Student: The target is a bacterial cupin type-2 domain-containing protein, and the binder is an antibody Fv.

Target sequence: MAHDDVPVVTRAGEEDRSTGQSGGAIRISGVSIQHTPATKLWFGQVSNSPGYRSFPHHHGEAETGGYVLRGKGRIYFGEGYRQWLDMSEGDWVFVPPFMPHVEANMSTTDDLVWLTARTPENIVVNLDDVDDDTLEGYARA

Starting design: VH: EVQLVESGGGLVQPGGSLRLSCAASGFTFSPRRMNWVRQAPGKGLEWVSWISYDSEYIYYADSVKGRFTISRDNAKNSLSLQMNSLRDEDTAVYYCARNIDSEDYNDMDVWGQGTTVTVSS VL: DIQMTQSPSSVSASVGDRVTITCRASQGIGRSLAWYQQKPGKAPKFLIYAASRLQSGVPSRFSGSGSGTDFTLTISSLQPEDFATYYCLQAYSDTMTFGGGTKVEIK

In silico complex, binder last:
């Protein structure tokens, strides 16, 4: 199906915003099956409002790479989500397939902005929630 | 078993009100976007409304805007549709539908069996 | 709002026939198009997303194609269980719209 075997450019401000909407996470897609000839790659930007955290989830067979453009985040994982790693401006992140995790904006005042890429596609599998108190250092805004 | 079960349909006069409910079971409800879709007798499908997991984003079809209100109670795994100022053209089977589990796709992967609303004098 | 025009409105076909259904959007929607199957008295069944990707469990005789404004659902060899009404859905905008439906009937 490669009728367009040439590069394409998604211009700044023309990214796909028709993705799912929520009050705490805004995702825009620059490279996706819906907007480009891509068949095996998703690449977008995620903005998380102050005090945002995700539900526990994993990405199925997909691998996730991330790069923090601005702000401070944390990824919780492991049994009871008691393990965690911080990520801040300039850091690179990898999340393996099937790894349950929670990402959080660790600031109650500033946005977290990061680029994310996912192969083979943008898969999310949501899991049962946890209490905020189980997440070391997290504060809801 | 993943299930969506609608209730609250019935016969109502024009100008009246009804509240539909949808009970969800067999999956994690709270992070899922939810929809109402309706189908008038002998007609095609019409999307009515959807609501984000945290109720921060809510959208309606023009045909129902201002008269219908979608809401959810994540503690009870339930979705609701308050229908006011009902009209003859609101007569339909109303389906509850769950969004696919994705950050990119907004398609509906699981549907209930529907509840029938009849608006007639 | 994005209008979805589906054609034909009905088609009569025999088991084993190749059936093609089209859907046209009133503006470009990329590949943000899905196909649903509905049998009388039943809720719709999700078949295809992103214009061409088959949902898990959907037989390989179903295929979808297209991008932009023109989309096609093809059933390569019609089976008895495929007699149903088929709908396209655009999920590009925040206010989704279905096509008018195509009824596939046994000849």
């Amino acid at each position: 199906m490669a009728h367009d075997d040439v590069p394409v450019v998604t211009r700044a401000g023309e990214e796909d915003r028709s993705t799912g909407q929520s009050g705490g996470a805004i995702r825009i897609s620059g490279v996706s099956i819906q907007h480009t000839p891509a068949t095996k790659l998703w690449f977008g930007q995620v903005s998380n409002s102050p005090g945002y955290r995700s539900f526990p989830h994993h990405h199925g067979e997909a691998e996730t790479g991330g790069y923090v453009l601005r702000g401070k985040g944390r990824i919780y994982f492991g049994e009871g989500y008691r393990q965690w790693l911080d990520m801040s401006e300039g850091d690179w992140v990898f999340v393996p397939p099937f790894m349950p995790h929670v990402e959080a904006n660790m600031s109650t005042t500033d946005d977290l902005v990061w680029l994310t890429a996912r192969t083979p596609e943008n898969i999310v599998v949501n899991l049962d929630d946890v209490d905020d108190d189980t997440l070391e250092g997290y504060a809801r805004a | 078993e993943v299930q969506l079960v609608e209730s609250g349909g019935g016969l109502v006069q024009p100008g009246g009100s009804l509240r539909l409910s949808c009970a969800a079971s067999g999956f994690t409800f709270s992070p899922r976007r939810m929809n109402w879709v309706r189908q008038a007798p002998g007609k095609g499908l019409e999307w009515v409304s959807w609501i984000s997991y945290d109720s921060e984003y809510i959208y309606y079809a023009d045909s129902v805007k201002g008269r219908f209100t979608i809401s959810r109670d994540n503690a009870k795994n339930s979705l609701s549709l308050q229908m006011n100022s009902l009209r003859d053209e609101d007569t339909a089977v109303y389906y509850c539908a769950r969004n696919i589990d994705s950050e990119d796709y907004n398609d509906m992967d699981v549907w209930g069996q529907g509840t029938t609303v009849t608006v007639s004098s | 709002d994005i209008q979805m025009t589906q054609s034909p409105s009905s088609v009569s076909a025999s088991v084993g026939d190749r059936v093609t259904i089209t859907c046209r959007a009133s503006q470009g929607i990329g590949r943000s198009l899905a196909w649903y199957q509905q049998k009388p008295g039943k809720a719709p069944k999700f078949l295809i997303y992103a214009a061409s990707r088959l949902q898990s469990g959907v037989p390989s005789r179903f295929s979808g194609s297209g991008s932009g404004t023109d989309f096609t659902l093809t059933i390569s060899s019609l089976q008895p269980e495929d007699f149903a009404t088929y709908y396209c859905l655009q999920a590009y905008s925040d206010t989704m719209t279905f096509g008018g439906g195509t009824k596939v009937e046994i000849k």

How does the antibody sit on the target?

Tutor: Every structure and outcome here is a computed prediction, with nothing measured in an assay. HC and LC mark the antibody's heavy and light chains, each numbered sequentially rather than by an antibody scheme.

In CDR-H3, HC Asp101 hydrogen-bonds to target Asn126, HC Glu103 forms salt bridges with target Arg27 and Arg118, and HC Asp104 lies against target Trp42 and Asn122. CDR-H1 and CDR-H2 cover target Phe55, Leu127 and the loop around Ser22. LC Arg31 and LC Arg53 both meet target Ile33.

Student: The first trial makes HC Asp101Phe. What happens?

Tutor: It is predicted to be strongly deleterious relative to the parent, meaning the best design so far. The aspartate rests along target Val124, Val125 and Asn126, hydrogen-bonding to the asparagine's backbone and side chain. The variant has no reliable pose, so its contacts are unknown, but a bulky ring cannot supply those polar bonds. The starting design remains the parent.

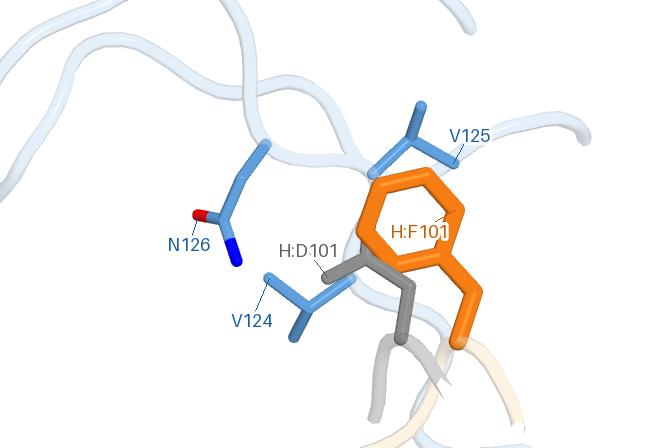
HC Asp101Phe is shown with the old side chain in gray, the new one in orange, and target Val124, Val125 and Asn126 in blue. Throughout, dashed lines are the polar contacts of just the one model drawn; the description keeps to bonds found in a majority of the models.

Student: What about HC Asp101Glu with HC Tyr105Ala?

Tutor: Predicted affinity falls. Glutamate still bonds to the backbone of target Asn126, but loses the bond to its side chain and the packing against target Val124. Alanine gives up the tyrosine's hydrogen bond to target Glu121 and only grazes target Gln34. The longer acid may fit poorly, or the missing ring may matter; this trial cannot separate them.

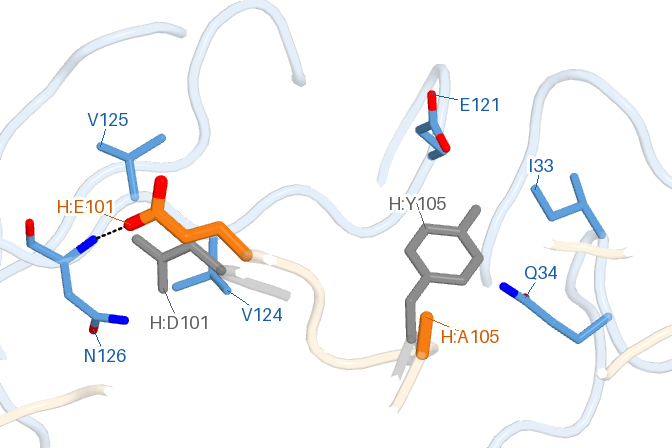
HC Asp101Glu and HC Tyr105Ala appear with target Gln34, Glu121, Val124 and Asn126.

Student: And HC Tyr53Trp with HC Asp104Asn?

Tutor: The predicted effect is strongly negative. In the parent, HC Tyr53 lies against target Ser22 and Phe55, while HC Asp104 hydrogen-bonds to target Ser29, Trp42 and Asn122. The edited antibody cannot be placed with confidence. A larger ring might crowd its site, or trading an acceptor oxygen for an amide nitrogen might upset the polar network.

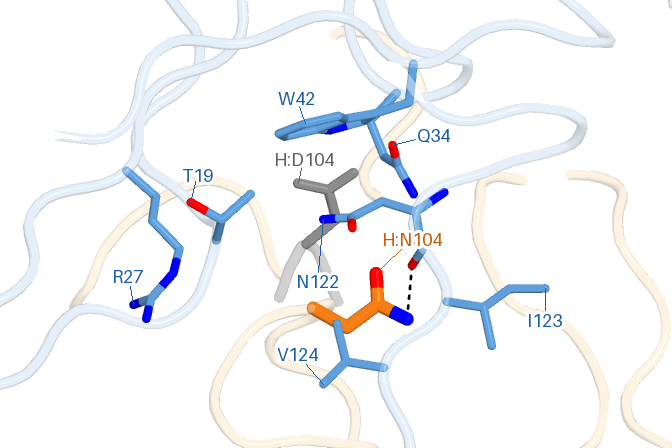
HC Asp104Asn is drawn among target Arg27, Gln34, Trp42 and Asn122.

Student: How do HC Tyr53Arg and LC Ile29Thr fare?

Tutor: Together they are predicted to be neutral, and the parent stays. Arginine keeps the contact with target Ser22 but loses target Phe55. LC position 29 only brushes target Gln34 with either side chain. This suggests that an aromatic ring at HC 53 is dispensable, at least in this pairing.

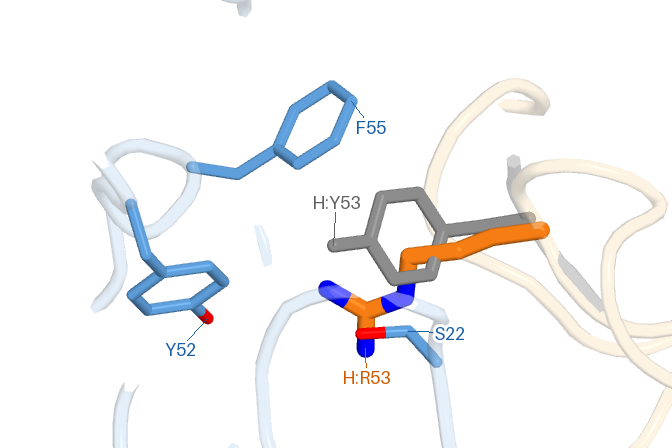
HC Tyr53Arg is shown beside target Ser22, Tyr52 and Phe55.

Student: What comes of HC Ser30Thr with LC Arg31Pro?

Tutor: Predicted affinity falls sharply, and no dependable pose emerges. HC Ser30 normally touches target Phe55. LC Arg31 packs against target Ile33 and Gln34 and hydrogen-bonds to their backbones. Proline lacks a backbone NH and restricts loop shape, making it a plausible culprit, though the threonine may contribute.

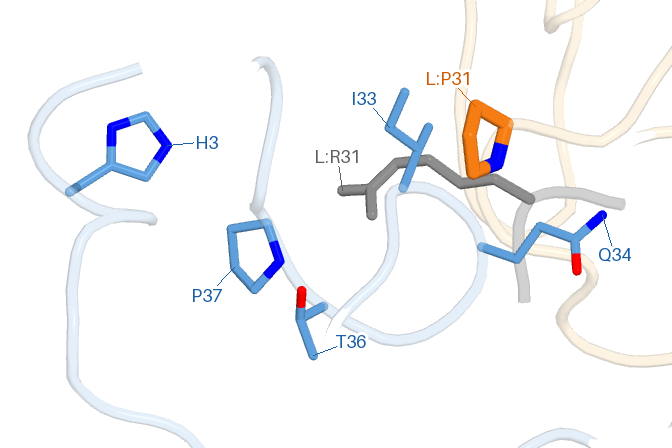
LC Arg31Pro appears with target Ile33, Gln34, Thr36 and Pro37.

Student: What does LC Ser32Tyr do?

Tutor: It is predicted to be beneficial and is carried forward. Serine scarcely reaches target Gln34. Tyrosine packs against target Asp16, Ser18 and Gln34, hydrogen-bonds to Asp16 and the Thr19 backbone, and bonds to Gln34 through its own backbone. A ring with a polar tip seems to fill unused space along these polar loops, outweighing the loss of HC Asp104's bonds to target Ser29 and Asn122.

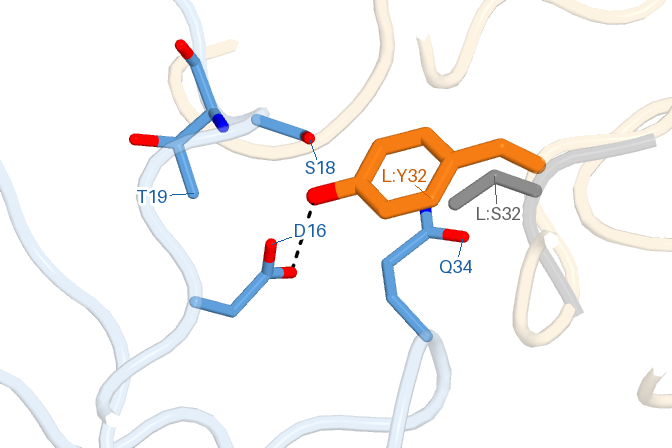
LC Ser32Tyr is drawn with target Asp16, Ser18, Thr19 and Gln34.

Student: And HC Thr28Pro on that parent?

Tutor: Predicted affinity rises, so this edit is kept too. Proline preserves the packing against target Leu127 but loses threonine's hydrogen bond to target Asp128. Elsewhere, HC Asn106 gains a bond to the backbone of target Gly20. The local contacts do not explain the gain; proline may steady CDR-H1 in a suitable shape.

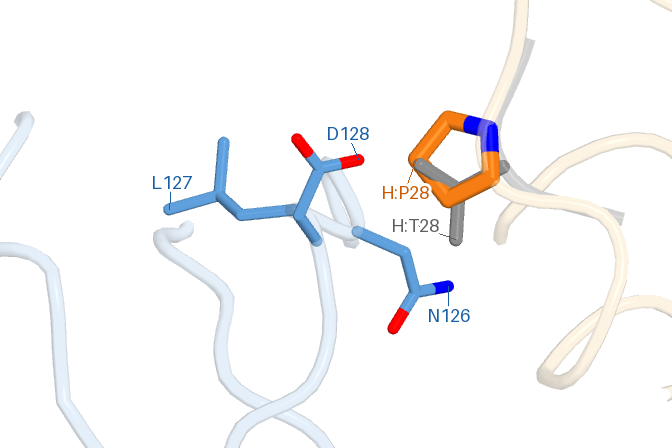
HC Thr28Pro is shown near target Asn126, Leu127 and Asp128.

Student: How about HC Asp101Ile?

Tutor: The predicted effect is strongly negative, with no trustworthy placement of the antibody. Target Val124 might seem to invite a hydrophobic neighbor, but isoleucine cannot reproduce the aspartate's side-chain bonds to target Asn126. As with phenylalanine, the likely lesson is that this position needs polar groups.

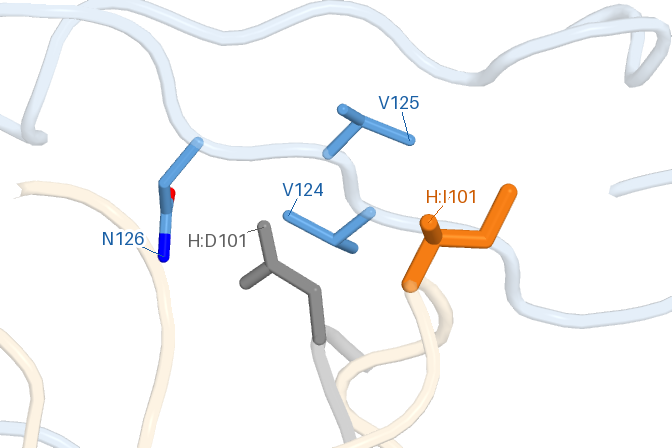
HC Asp101Ile appears beside target Val124, Val125 and Asn126.

Student: What happens with HC Tyr105Trp?

Tutor: It is predicted to be deleterious. Tyrosine hydrogen-bonds to target Glu121 and rests against it and Ile123, whereas tryptophan lies on target Ile33 and Gln34. HC Asp104, HC Asn106 and LC Tyr32 each lose a hydrogen bond, although HC Asp104 regains one to target Asn122. The larger ring may disturb its neighbors more than its packing repays.

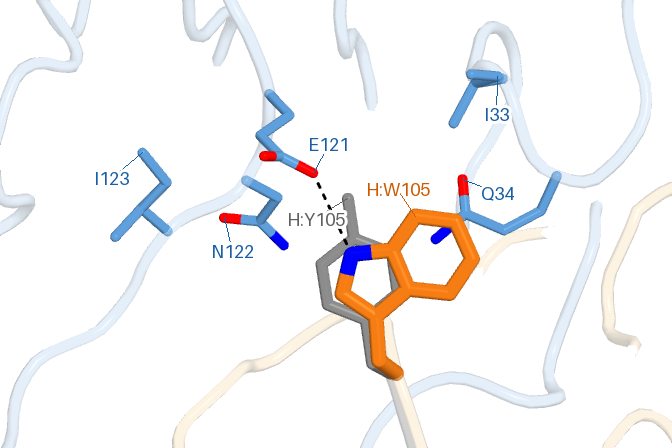
HC Tyr105Trp is drawn with target Ile33, Gln34, Glu121 and Ile123.

Student: And HC Pro31Met?

Tutor: Predicted affinity falls steeply. Proline nestles against target Phe55 and Asn126, and the methionine variant's pose is too uncertain to read. A long, flexible side chain may sacrifice both that compact fit and the loop shape that proline imposes.

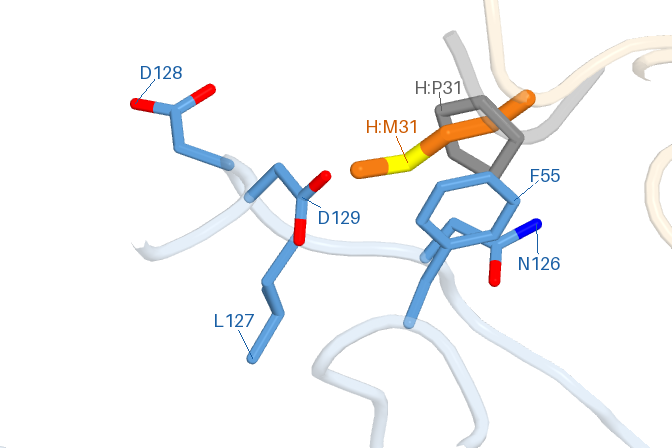
HC Pro31Met is shown with target Phe55, Asn126 and Leu127.

Student: What about HC Ser30Lys with LC Tyr92Lys?

Tutor: The predicted effect is positive, and both edits enter the parent. HC Lys30 touches target Phe55, as serine does. LC Lys92 gives up tyrosine's packing on target Ser18, retains the backbone hydrogen bond to it, and adds a salt bridge to target Asp16. Bonds to the backbones of target Thr19 and Gly20 disappear elsewhere. The charge pair is an attractive explanation, but neither edit is tested alone.

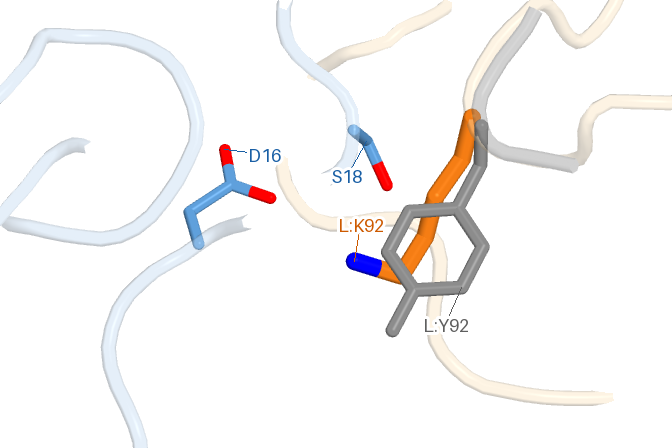
LC Tyr92Lys appears next to target Asp16 and Ser18.

Student: How do HC Asp101Asn and HC Tyr105Phe turn out?

Tutor: The pair is predicted to be deleterious. Despite its similar size, asparagine loses the hydrogen bonds to target Asn126 and keeps only the packing against target Val124. HC Tyr105 makes little contact in this parent, while phenylalanine settles on target Ile33 and Gln34. The lost bonds point toward the carboxylate's importance, without isolating it.

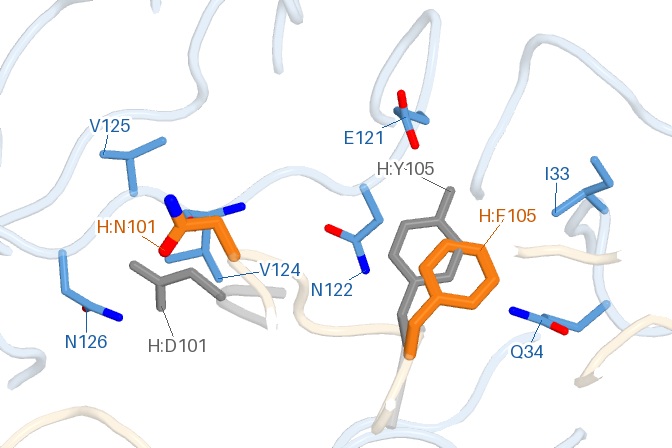
HC Asp101Asn and HC Tyr105Phe are drawn with target Ile33, Gln34, Val124 and Asn126.

Student: What does LC Arg31Phe do?

Tutor: Predicted affinity falls. Phenylalanine still covers target Ile33 and Gln34, but arginine's hydrogen bonds to the backbones of target Ile33, Gln34 and Thr36 are gone. So is the salt bridge between LC Lys92 and target Asp16. Packing alone appears to be a poor substitute on a loop that offers backbone polar groups.

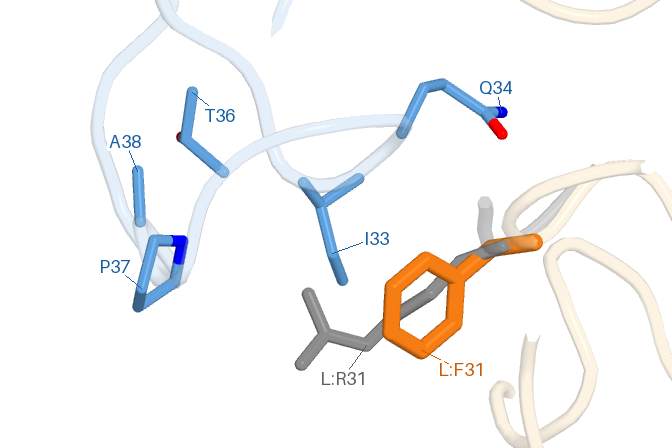
LC Arg31Phe is shown beside target Ile33, Gln34 and Thr36.

Student: And HC Pro31Lys with HC Ser102Gly?

Tutor: They are predicted to be strongly deleterious. Lysine retains the contacts with target Phe55 and Asn126 and adds a bond to the Leu127 backbone, while HC Lys30 shifts from target Phe55 to Asp129. Glycine loses serine's bond to the backbone of target Asn122. These changes hardly explain so large a drop. Removing a proline and adding a glycine could each loosen a loop.

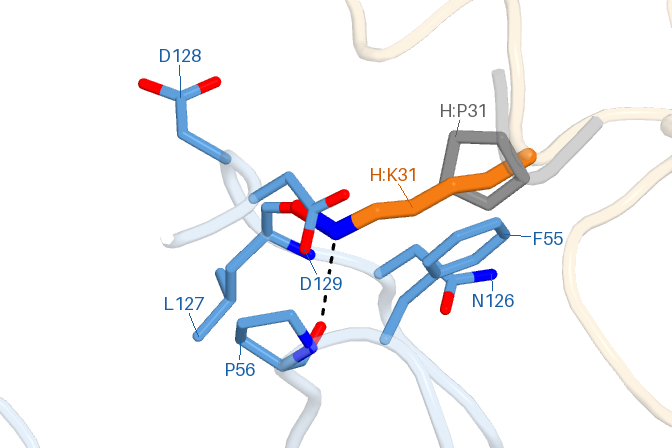
HC Pro31Lys appears with target Phe55, Asn126, Leu127 and Asp129.

Student: What follows from LC Arg53Met with LC Lys92Thr?

Tutor: The predicted effect is negative. Methionine stays against target Ile33 but loses arginine's salt bridge to target Glu121 and its bond to the Thr39 backbone. Threonine loses the bridge to target Asp16 and hardly reaches Ser18. Some HC hydrogen bonds vanish too. Positive charges seem to suit these acidic sites, though the cost cannot be divided between the edits.

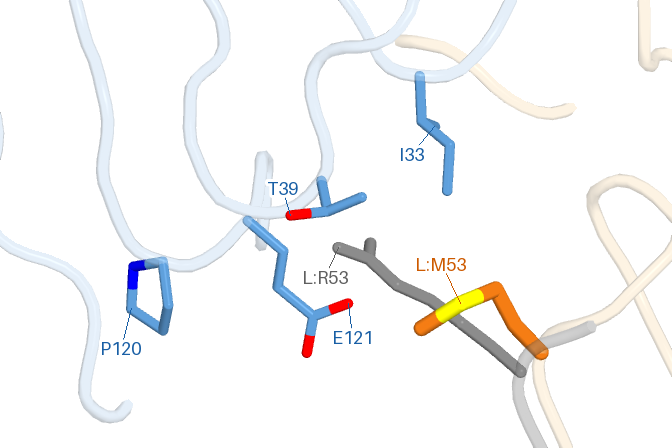
LC Arg53Met is drawn near target Ile33, Thr39 and Glu121.

Student: How does LC Arg31Ile fare?

Tutor: Predicted affinity falls by a large margin. Isoleucine packs against target Ile33 and Gln34 without arginine's hydrogen bonds to that loop. HC Asp104 gains contacts, but HC Asp101 leaves target Val124 and HC Ser102 loses its bond to target Asn122. Lost hydrogen bonding fits both this and the phenylalanine result, though it does not explain why isoleucine costs more.

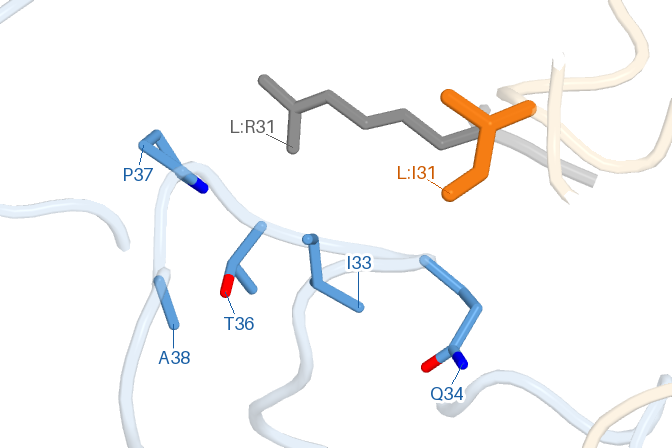
LC Arg31Ile is shown with target Ile33, Gln34 and Thr36.

Student: Which design comes out best overall?

Tutor: The one carrying HC Thr28Pro, HC Ser30Lys, LC Ser32Tyr and LC Tyr92Lys. Its predicted binding is far better than the starting design's, and its interface is modelled with confidence.

Final design: VH: EVQLVESGGGLVQPGGSLRLSCAASGFPFKPRRMNWVRQAPGKGLEWVSWISYDSEYIYYADSVKGRFTISRDNAKNSLSLQMNSLRDEDTAVYYCARNIDSEDYNDMDVWGQGTTVTVSS VL: DIQMTQSPSSVSASVGDRVTITCRASQGIGRYLAWYQQKPGKAPKFLIYAASRLQSGVPSRFSGSGSGTDFTLTISSLQPEDFATYYCLQAKSDTMTFGGGTKVEIK

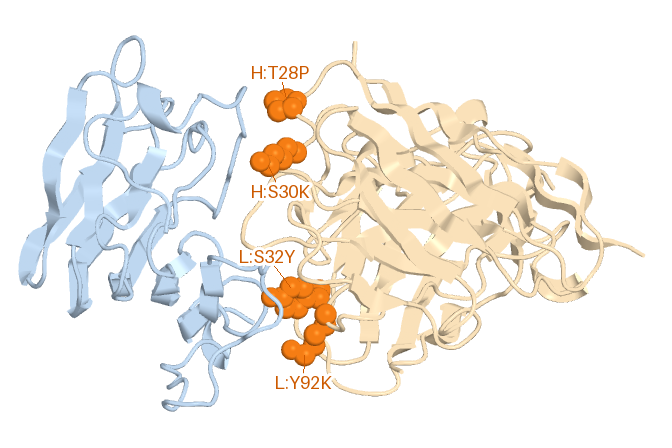
The whole final complex shows the target in pale blue and the antibody in pale orange, with side chains that differ from the start as orange spheres.

Student: So what does this target want from a binder?

Tutor: The predictions favor polar side chains matched to its loops. In CDR-H3, that means aspartate at HC 101 against target Asn126. HC Glu103 pairs with target Arg27 and Arg118, and HC Asp104 meets target Trp42, though neither is tested alone. In CDR-H1, they favor proline at HC 28 beside target Leu127 and at HC 31 beside target Phe55.

On the light chain, they favor arginine at LC 31 for the backbone around target Gln34, and tyrosine at LC 32 to reach target Asp16 and Ser18. Paired edits also support positive charges at LC 53 and LC 92, facing target Glu121 and Asp16 respectively.

They argue against hydrophobic replacements at HC 101 or LC 31, long flexible residues at HC 31, and tryptophan at HC 105. Added bulk looks most useful where a small residue falls short of the target and its replacement can both pack and hydrogen-bond.